Student: The target is a WXG100 family type VII secretion target from Paenibacillus, possibly one domain of it. The site is a helical surface, and the binder is a nanobody, with both chains numbered sequentially.

Target: MISKIVIEVADLMKAERELHGLIQKLQQNELHVKTIIGGISDWKGQSADELRNRLVPFYQGIQKQIKQIELHQMDLVKYTYRMKQADRQ

Starting nanobody: EVQLVESGGGLVQPGGSLRLSCAASGFTFSGYIMSWVRQAPGKGLEWVATITAQSSYIDYVDSVKGRFTISRDNAKKSLYLQMNSLRAEDTAVYYCAKVSFAQGLHDYRGQGTLVTVSS

Structure prediction before any mutation:
Amino acid sequence: MISKIVIEVADLMKAERELHGLIQKLQQNELHVKTIIGGISDWKGQSADELRNRLVPFYQGIQKQIKQIELHQMDLVKYTYRMKQADRQ
Amino acid sequence: EVQLVESGGGLVQPGGSLRLSCAASGFTFSGYIMSWVRQAPGKGLEWVATITAQSSYIDYVDSVKGRFTISRDNAKKSLYLQMNSLRAEDTAVYYCAKVSFAQGLHDYRGQGTLVTVSS
């Protein structure tokens, strides 16, 4: 007989806090990089183009990381809804 | 601490529309998943809609899909629910909730705003 794995509430609370902290730090980095890109928008030349070529993908990478974390958070919320509904009986 | 204040409820005829608002304070609103939940007279709490902190993902209970739209404005620390094509079964107190998947999901909610759909 295979027993269901029980997840402790304290571990869920810690994971929840860590995910929120990570998103906040990623949002701060996103804003900082966006500000830098905006600040060099009028700078012209090969050096400016090379910097933009590195900054724009880095900015897009931060956005992708935020979206991936949010996908997992939504999945956890939906999983928790399903488990609470099953326990009502 | 955490404060959530719902507004925009009222009496409306079937087929009508209402827009609910929720003002948040006492936490970093932009970092949290938010939900609308509702409680019909004599019933338990029902989930209506959820939106992620940066609005990357949105989901609804099937009975409101296509009629309700959840949205948020992180700069204004506000959550919204646009309700169209309202029906009698949508009559409920609507609550704005800060989601915690470790603590009862919707235990952090405001006082609610009453929506009555009646002829």

Tutor: All structures and binding outcomes here are computational estimates, with nothing measured. Each round tests a mutation against the baseline, the best design so far.

Student: What does A53Q do in CDR2?

Tutor: It is predicted to leave stability about the same, so alanine stays. Glutamine reaches target I23 and hydrogen-bonds to target Q73, but binder Q54 and S56 lose hydrogen bonds, which may cancel the gain.

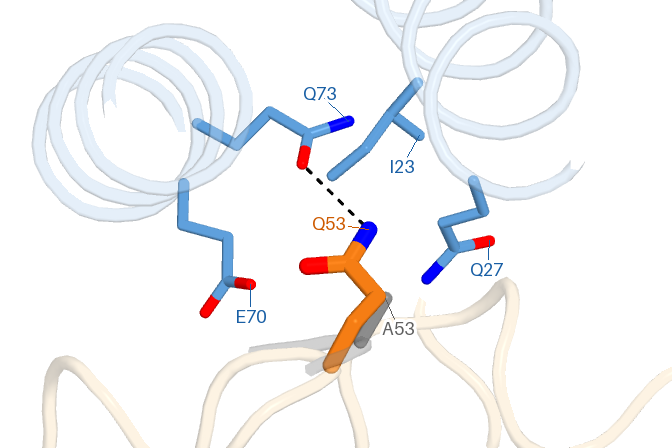
A53Q, with the old side chain gray, the new one orange, and target I23, Q27, E70 and Q73 blue. These views use one predicted model apiece and draw its polar contacts as dashes; the text goes by what most predictions agree on, which may be fewer bonds.

Student: And G31V in CDR1?

Tutor: That is predicted to stabilize the complex and joins the baseline. Glycine only grazes target H20 and Q24, whereas valine rests against both and I23, probably filling space with its nonpolar branches. Target Q27 trades a hydrogen bond with binder Q54 for one with the S30 backbone.

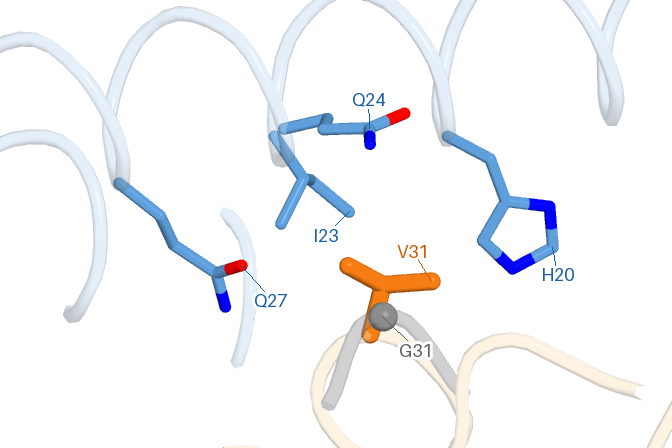
G31V beside target H20, I23, Q24 and Q27.

Student: How does Q54S fare?

Tutor: Little change is predicted, and Q54 remains. Serine adds a hydrogen bond to target E70 but gives up target I66, while binder S56 loses its bonds to E70.

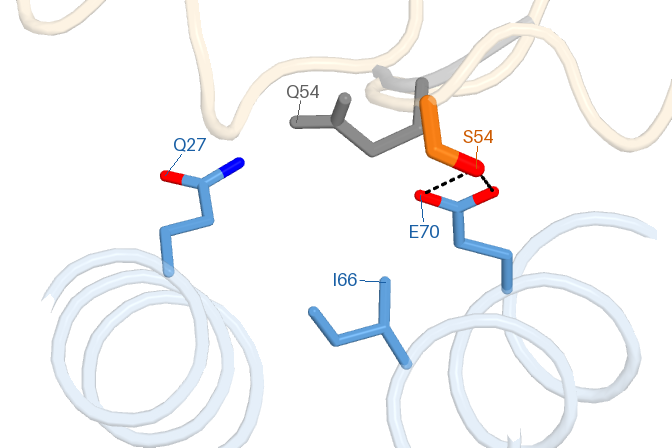
Q54S with target Q27, I66 and E70.

Student: What about G104L in CDR3?

Tutor: The prediction is neutral, so glycine stays. Leucine lies against target K84 and gains a backbone hydrogen bond there, but these additions bring no evident benefit.

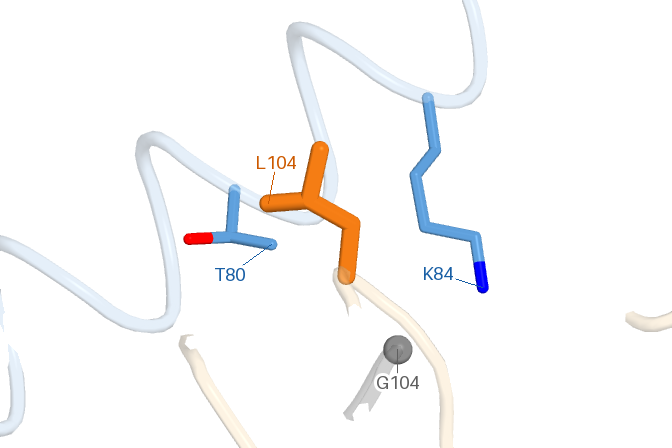
G104L near target T80 and K84.

Student: What happens with F101K?

Tutor: It is predicted to destabilize the complex greatly and is rejected. Phenylalanine touches target L12 and L76, with a backbone hydrogen bond to E16. Lysine instead meets target R17, and the nanobody shifts. A charged chain probably cannot replace the ring on that nonpolar patch.

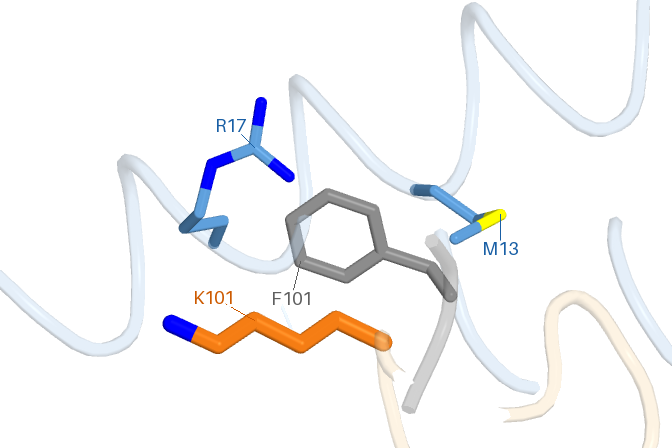
F101K with target M13 and R17, the old binder laid onto the new pose.

Student: And A53Q again, now with V31 present?

Tutor: This time it is predicted to stabilize the complex, and it is kept. Alanine only brushes target Q27 and E70 in this baseline; glutamine hydrogen-bonds to Q73 and makes a backbone bond with E70. Its neighbours lose no hydrogen bonds now, which may explain why the same mutation fares differently.

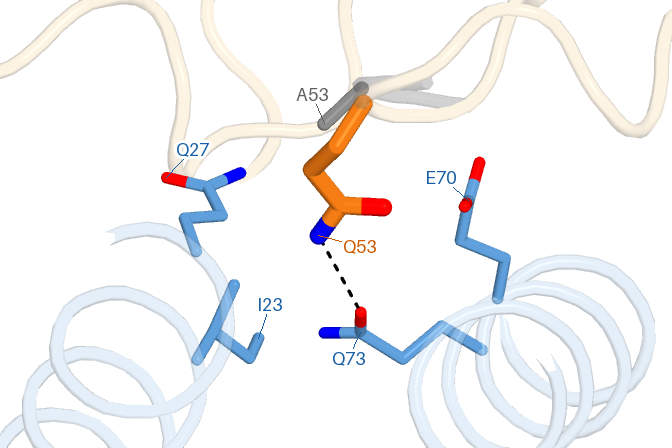
A53Q with target I23, Q27, E70 and Q73.

Student: What does Q53K do there?

Tutor: Strong destabilization is predicted, so Q53 stays. Lysine touches target I23 but forfeits the bonds to E70 and Q73, and binder S30 lets go of target Q27. Despite the nearby acid, no salt bridge forms, suggesting that geometry matters more here than opposite charge.

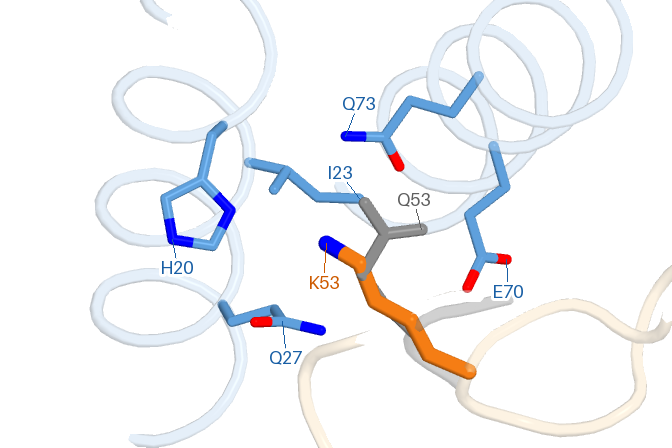
Q53K among target H20, I23, Q27, E70 and Q73.

Student: How about V31E?

Tutor: It is predicted to destabilize the complex, so valine remains. Glutamate hydrogen-bonds to target Q24 but loses I23, and binder S30, Q53 and F101 each lose a hydrogen bond. Like glycine, it seems to lack valine's nonpolar fit against I23.

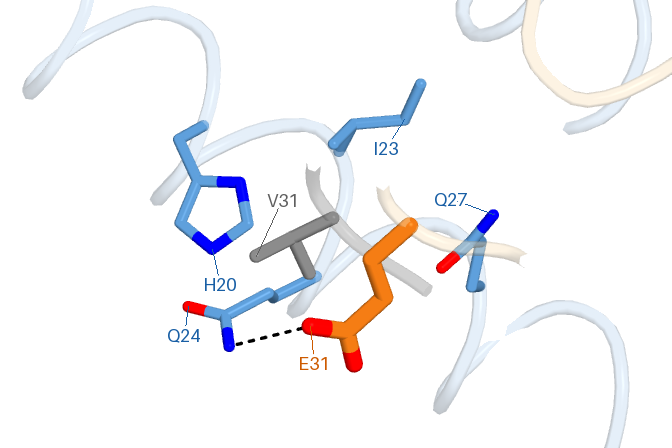
V31E beside target H20, I23, Q24 and Q27.

Student: And A102E?

Tutor: The complex is predicted to be destabilized, and A102 is retained. Glutamate forms a salt bridge with target R17 but abandons alanine's contacts with L12 and M13. The charge pair apparently does not repay the lost hydrophobic contact.

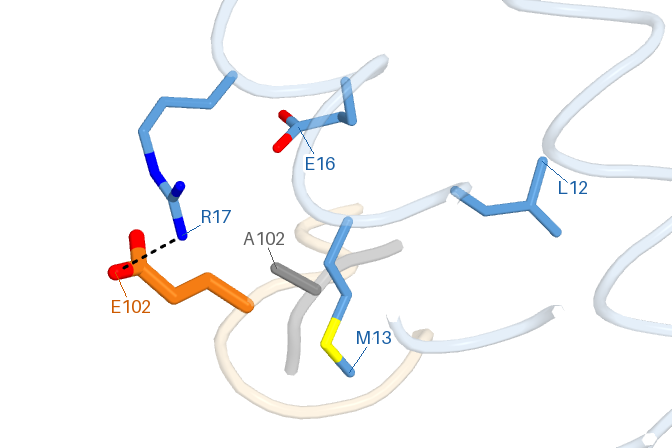
A102E with target L12, M13, E16 and R17.

Student: What comes of Q103M?

Tutor: Predicted stability holds steady, as does the baseline. Methionine settles against target M13, which glutamine only skims, but the closer contact seems to count for little.

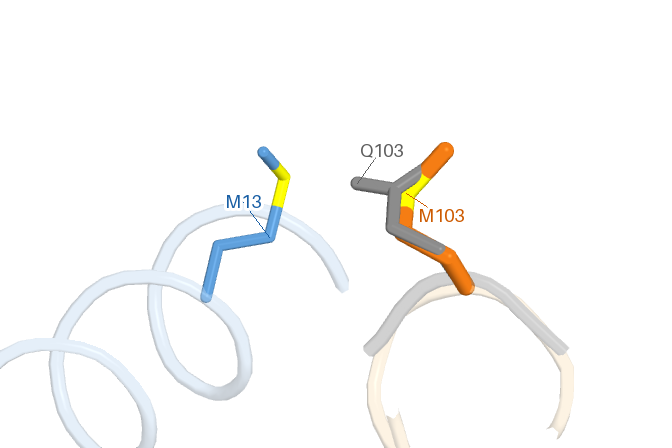
Q103M beside target M13.

Student: What about Q54N?

Tutor: No real difference is predicted, so it is set aside. Asparagine keeps the backbone bond to target E70 and exchanges glutamine's packing there for a hydrogen bond to target Q27, plausibly an even trade.

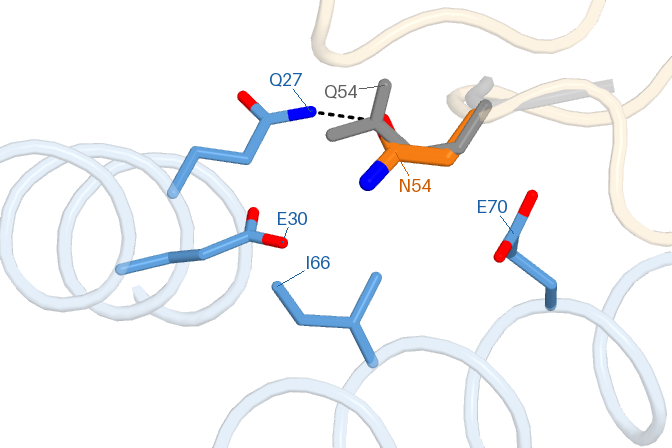
Q54N with target Q27, E30, I66 and E70.

Student: How does S100R compare?

Tutor: It is predicted neither to stabilize nor to destabilize the complex, and serine stays. A hydrogen bond to target E16 becomes a salt bridge. The cost of ordering arginine and stripping away its water may offset that attraction.

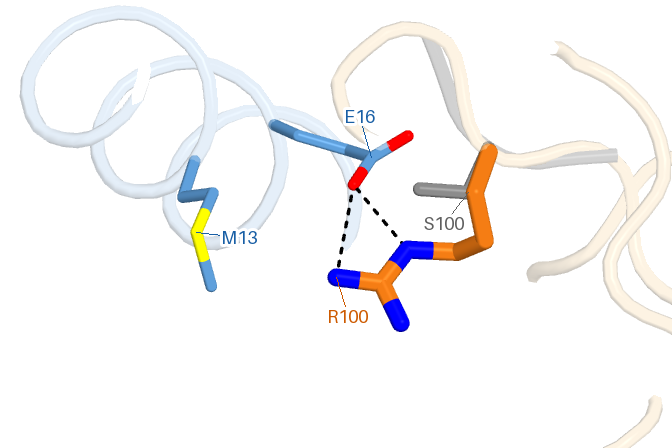
S100R near target M13 and E16.

Student: And H106F?

Tutor: This mutation is predicted to stabilize the complex and enters the baseline. Histidine has no lasting contact with the target, while phenylalanine leans on target Y81, which also gains a backbone hydrogen bond with binder W47. The more hydrophobic ring probably suits the tyrosine's aromatic surface.

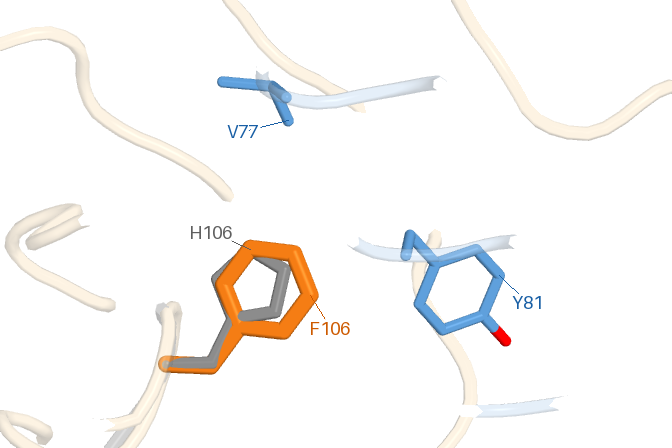
H106F with target V77 and Y81.

Student: What does Q54S do on this baseline?

Tutor: Again the prediction is level, and Q54 stays. Serine swaps glutamine's hydrogen bond to target E30 for one to E70, while binder Q53 loses its backbone bond to E70.

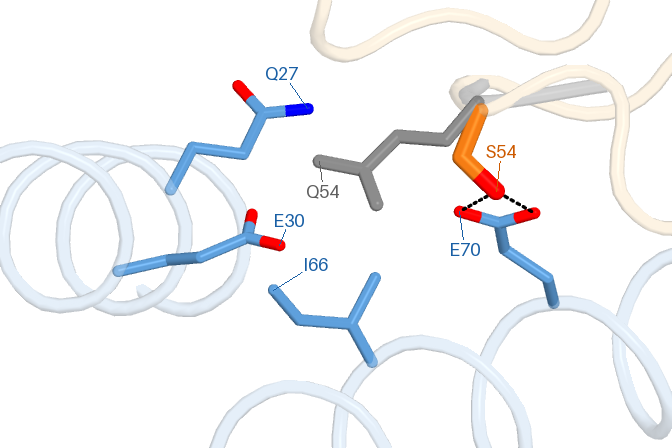
Q54S beside target Q27, E30, I66 and E70.

Student: How about S56W?

Tutor: Stability is predicted to be much the same, so serine remains. Tryptophan lies along target K67, which serine hardly reaches, but the backbone bond between binder Q53 and target E70 disappears.

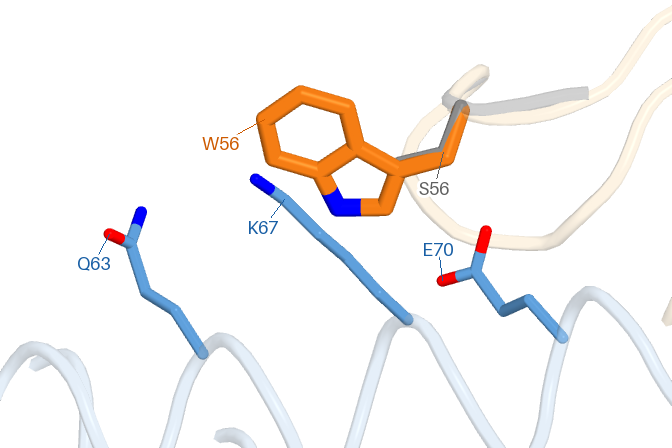
S56W near target Q63, K67 and E70.

Student: And Q103A?

Tutor: It makes no appreciable predicted difference and is not adopted. Glutamine touches target M13 in this baseline and alanine does not, so that contact appears dispensable.

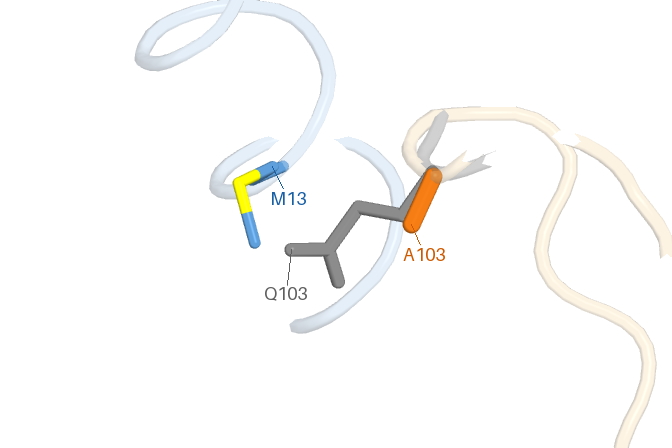
Q103A beside target M13.

Student: What happens with T52S?

Tutor: The predicted result is a tie, leaving T52 in place. Serine preserves the hydrogen bond to target E70 and the contacts with E70 and M74, suggesting that threonine's extra methyl contributes little.

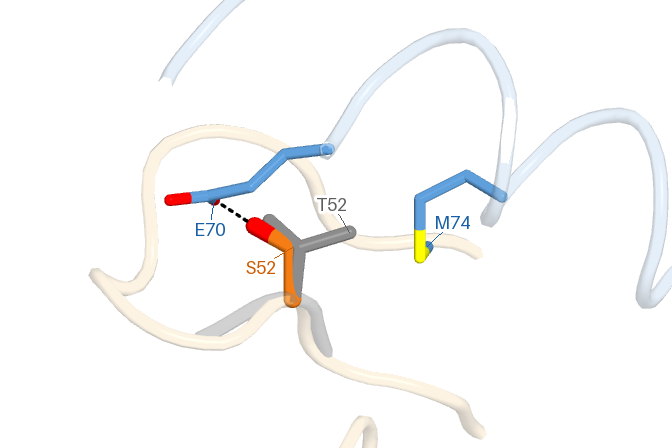
T52S with target E70 and M74.

Student: What about S56Y?

Tutor: Predicted stability is essentially unchanged, and S56 stays. Tyrosine spreads over target I66, K67 and E70, well beyond serine's light touch. As with tryptophan, binder Q53 loses its backbone bond to E70, perhaps balancing the gain.

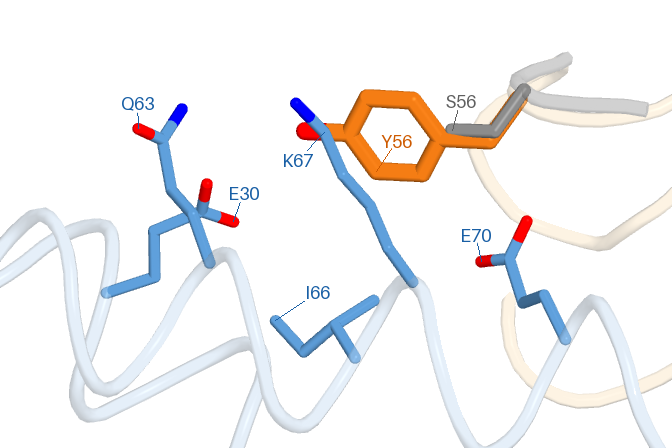
S56Y among target E30, Q63, I66, K67 and E70.

Student: And F101S?

Tutor: It is predicted to destabilize the complex, so phenylalanine stays. The ring's contacts with target Q73, L76 and V77 vanish, along with the backbone bond to E16, and serine touches M13 instead. As with lysine, the likely cause is lost hydrophobic packing.

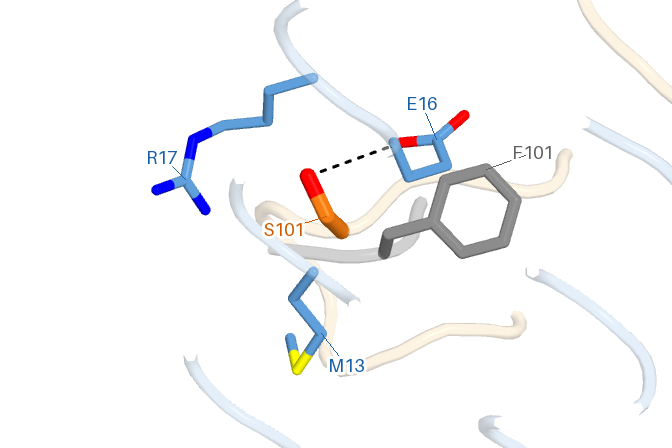
F101S with target M13, E16 and R17, the old binder laid onto the new pose.

Student: Which design is best overall?

Tutor: The one carrying G31V, A53Q and H106F, which together are predicted to stabilize the complex greatly relative to the start.

Final nanobody: EVQLVESGGGLVQPGGSLRLSCAASGFTFSVYIMSWVRQAPGKGLEWVATITQQSSYIDYVDSVKGRFTISRDNAKKSLYLQMNSLRAEDTAVYYCAKVSFAQGLFDYRGQGTLVTVSS

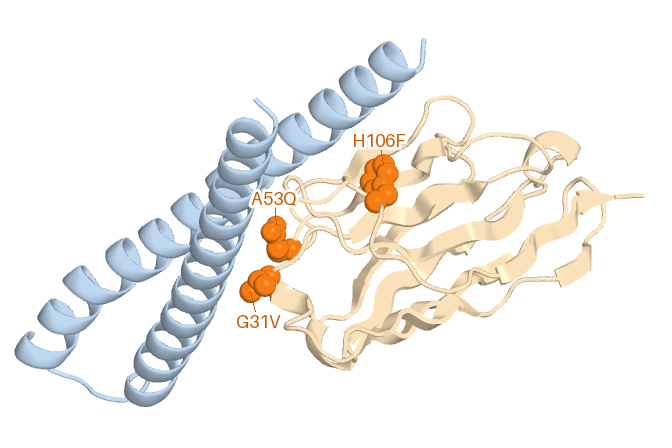
The final complex, with the target pale blue, the binder pale orange and the side chains that differ from the start as orange spheres.

Student: So what does this target want from a binder?

Tutor: The predictions favor nonpolar side chains at four binder positions: V31 against target H20, I23 and Q24; aromatic F101 against L76 and V77; small A102 against L12 and M13; and aromatic F106 against Y81. They also favor neutral hydrogen-bonding groups around target E70 and Q73, with glutamine at binder position 53 once V31 is present, and threonine or serine at 52.

In the modelled interface, binder W47 and L105 also flank target Y81, binder Y57 covers target L71 and M74, and binder D59 pairs with target K78, though no round tests them. Binder positions 54, 56, 100, 103 and 104 tolerate the mutations tried without clear benefit, even where contacts are added.

The predictions argue against glutamate at binder positions 31 or 102, lysine at 53, and lysine or serine in place of the ring at 101.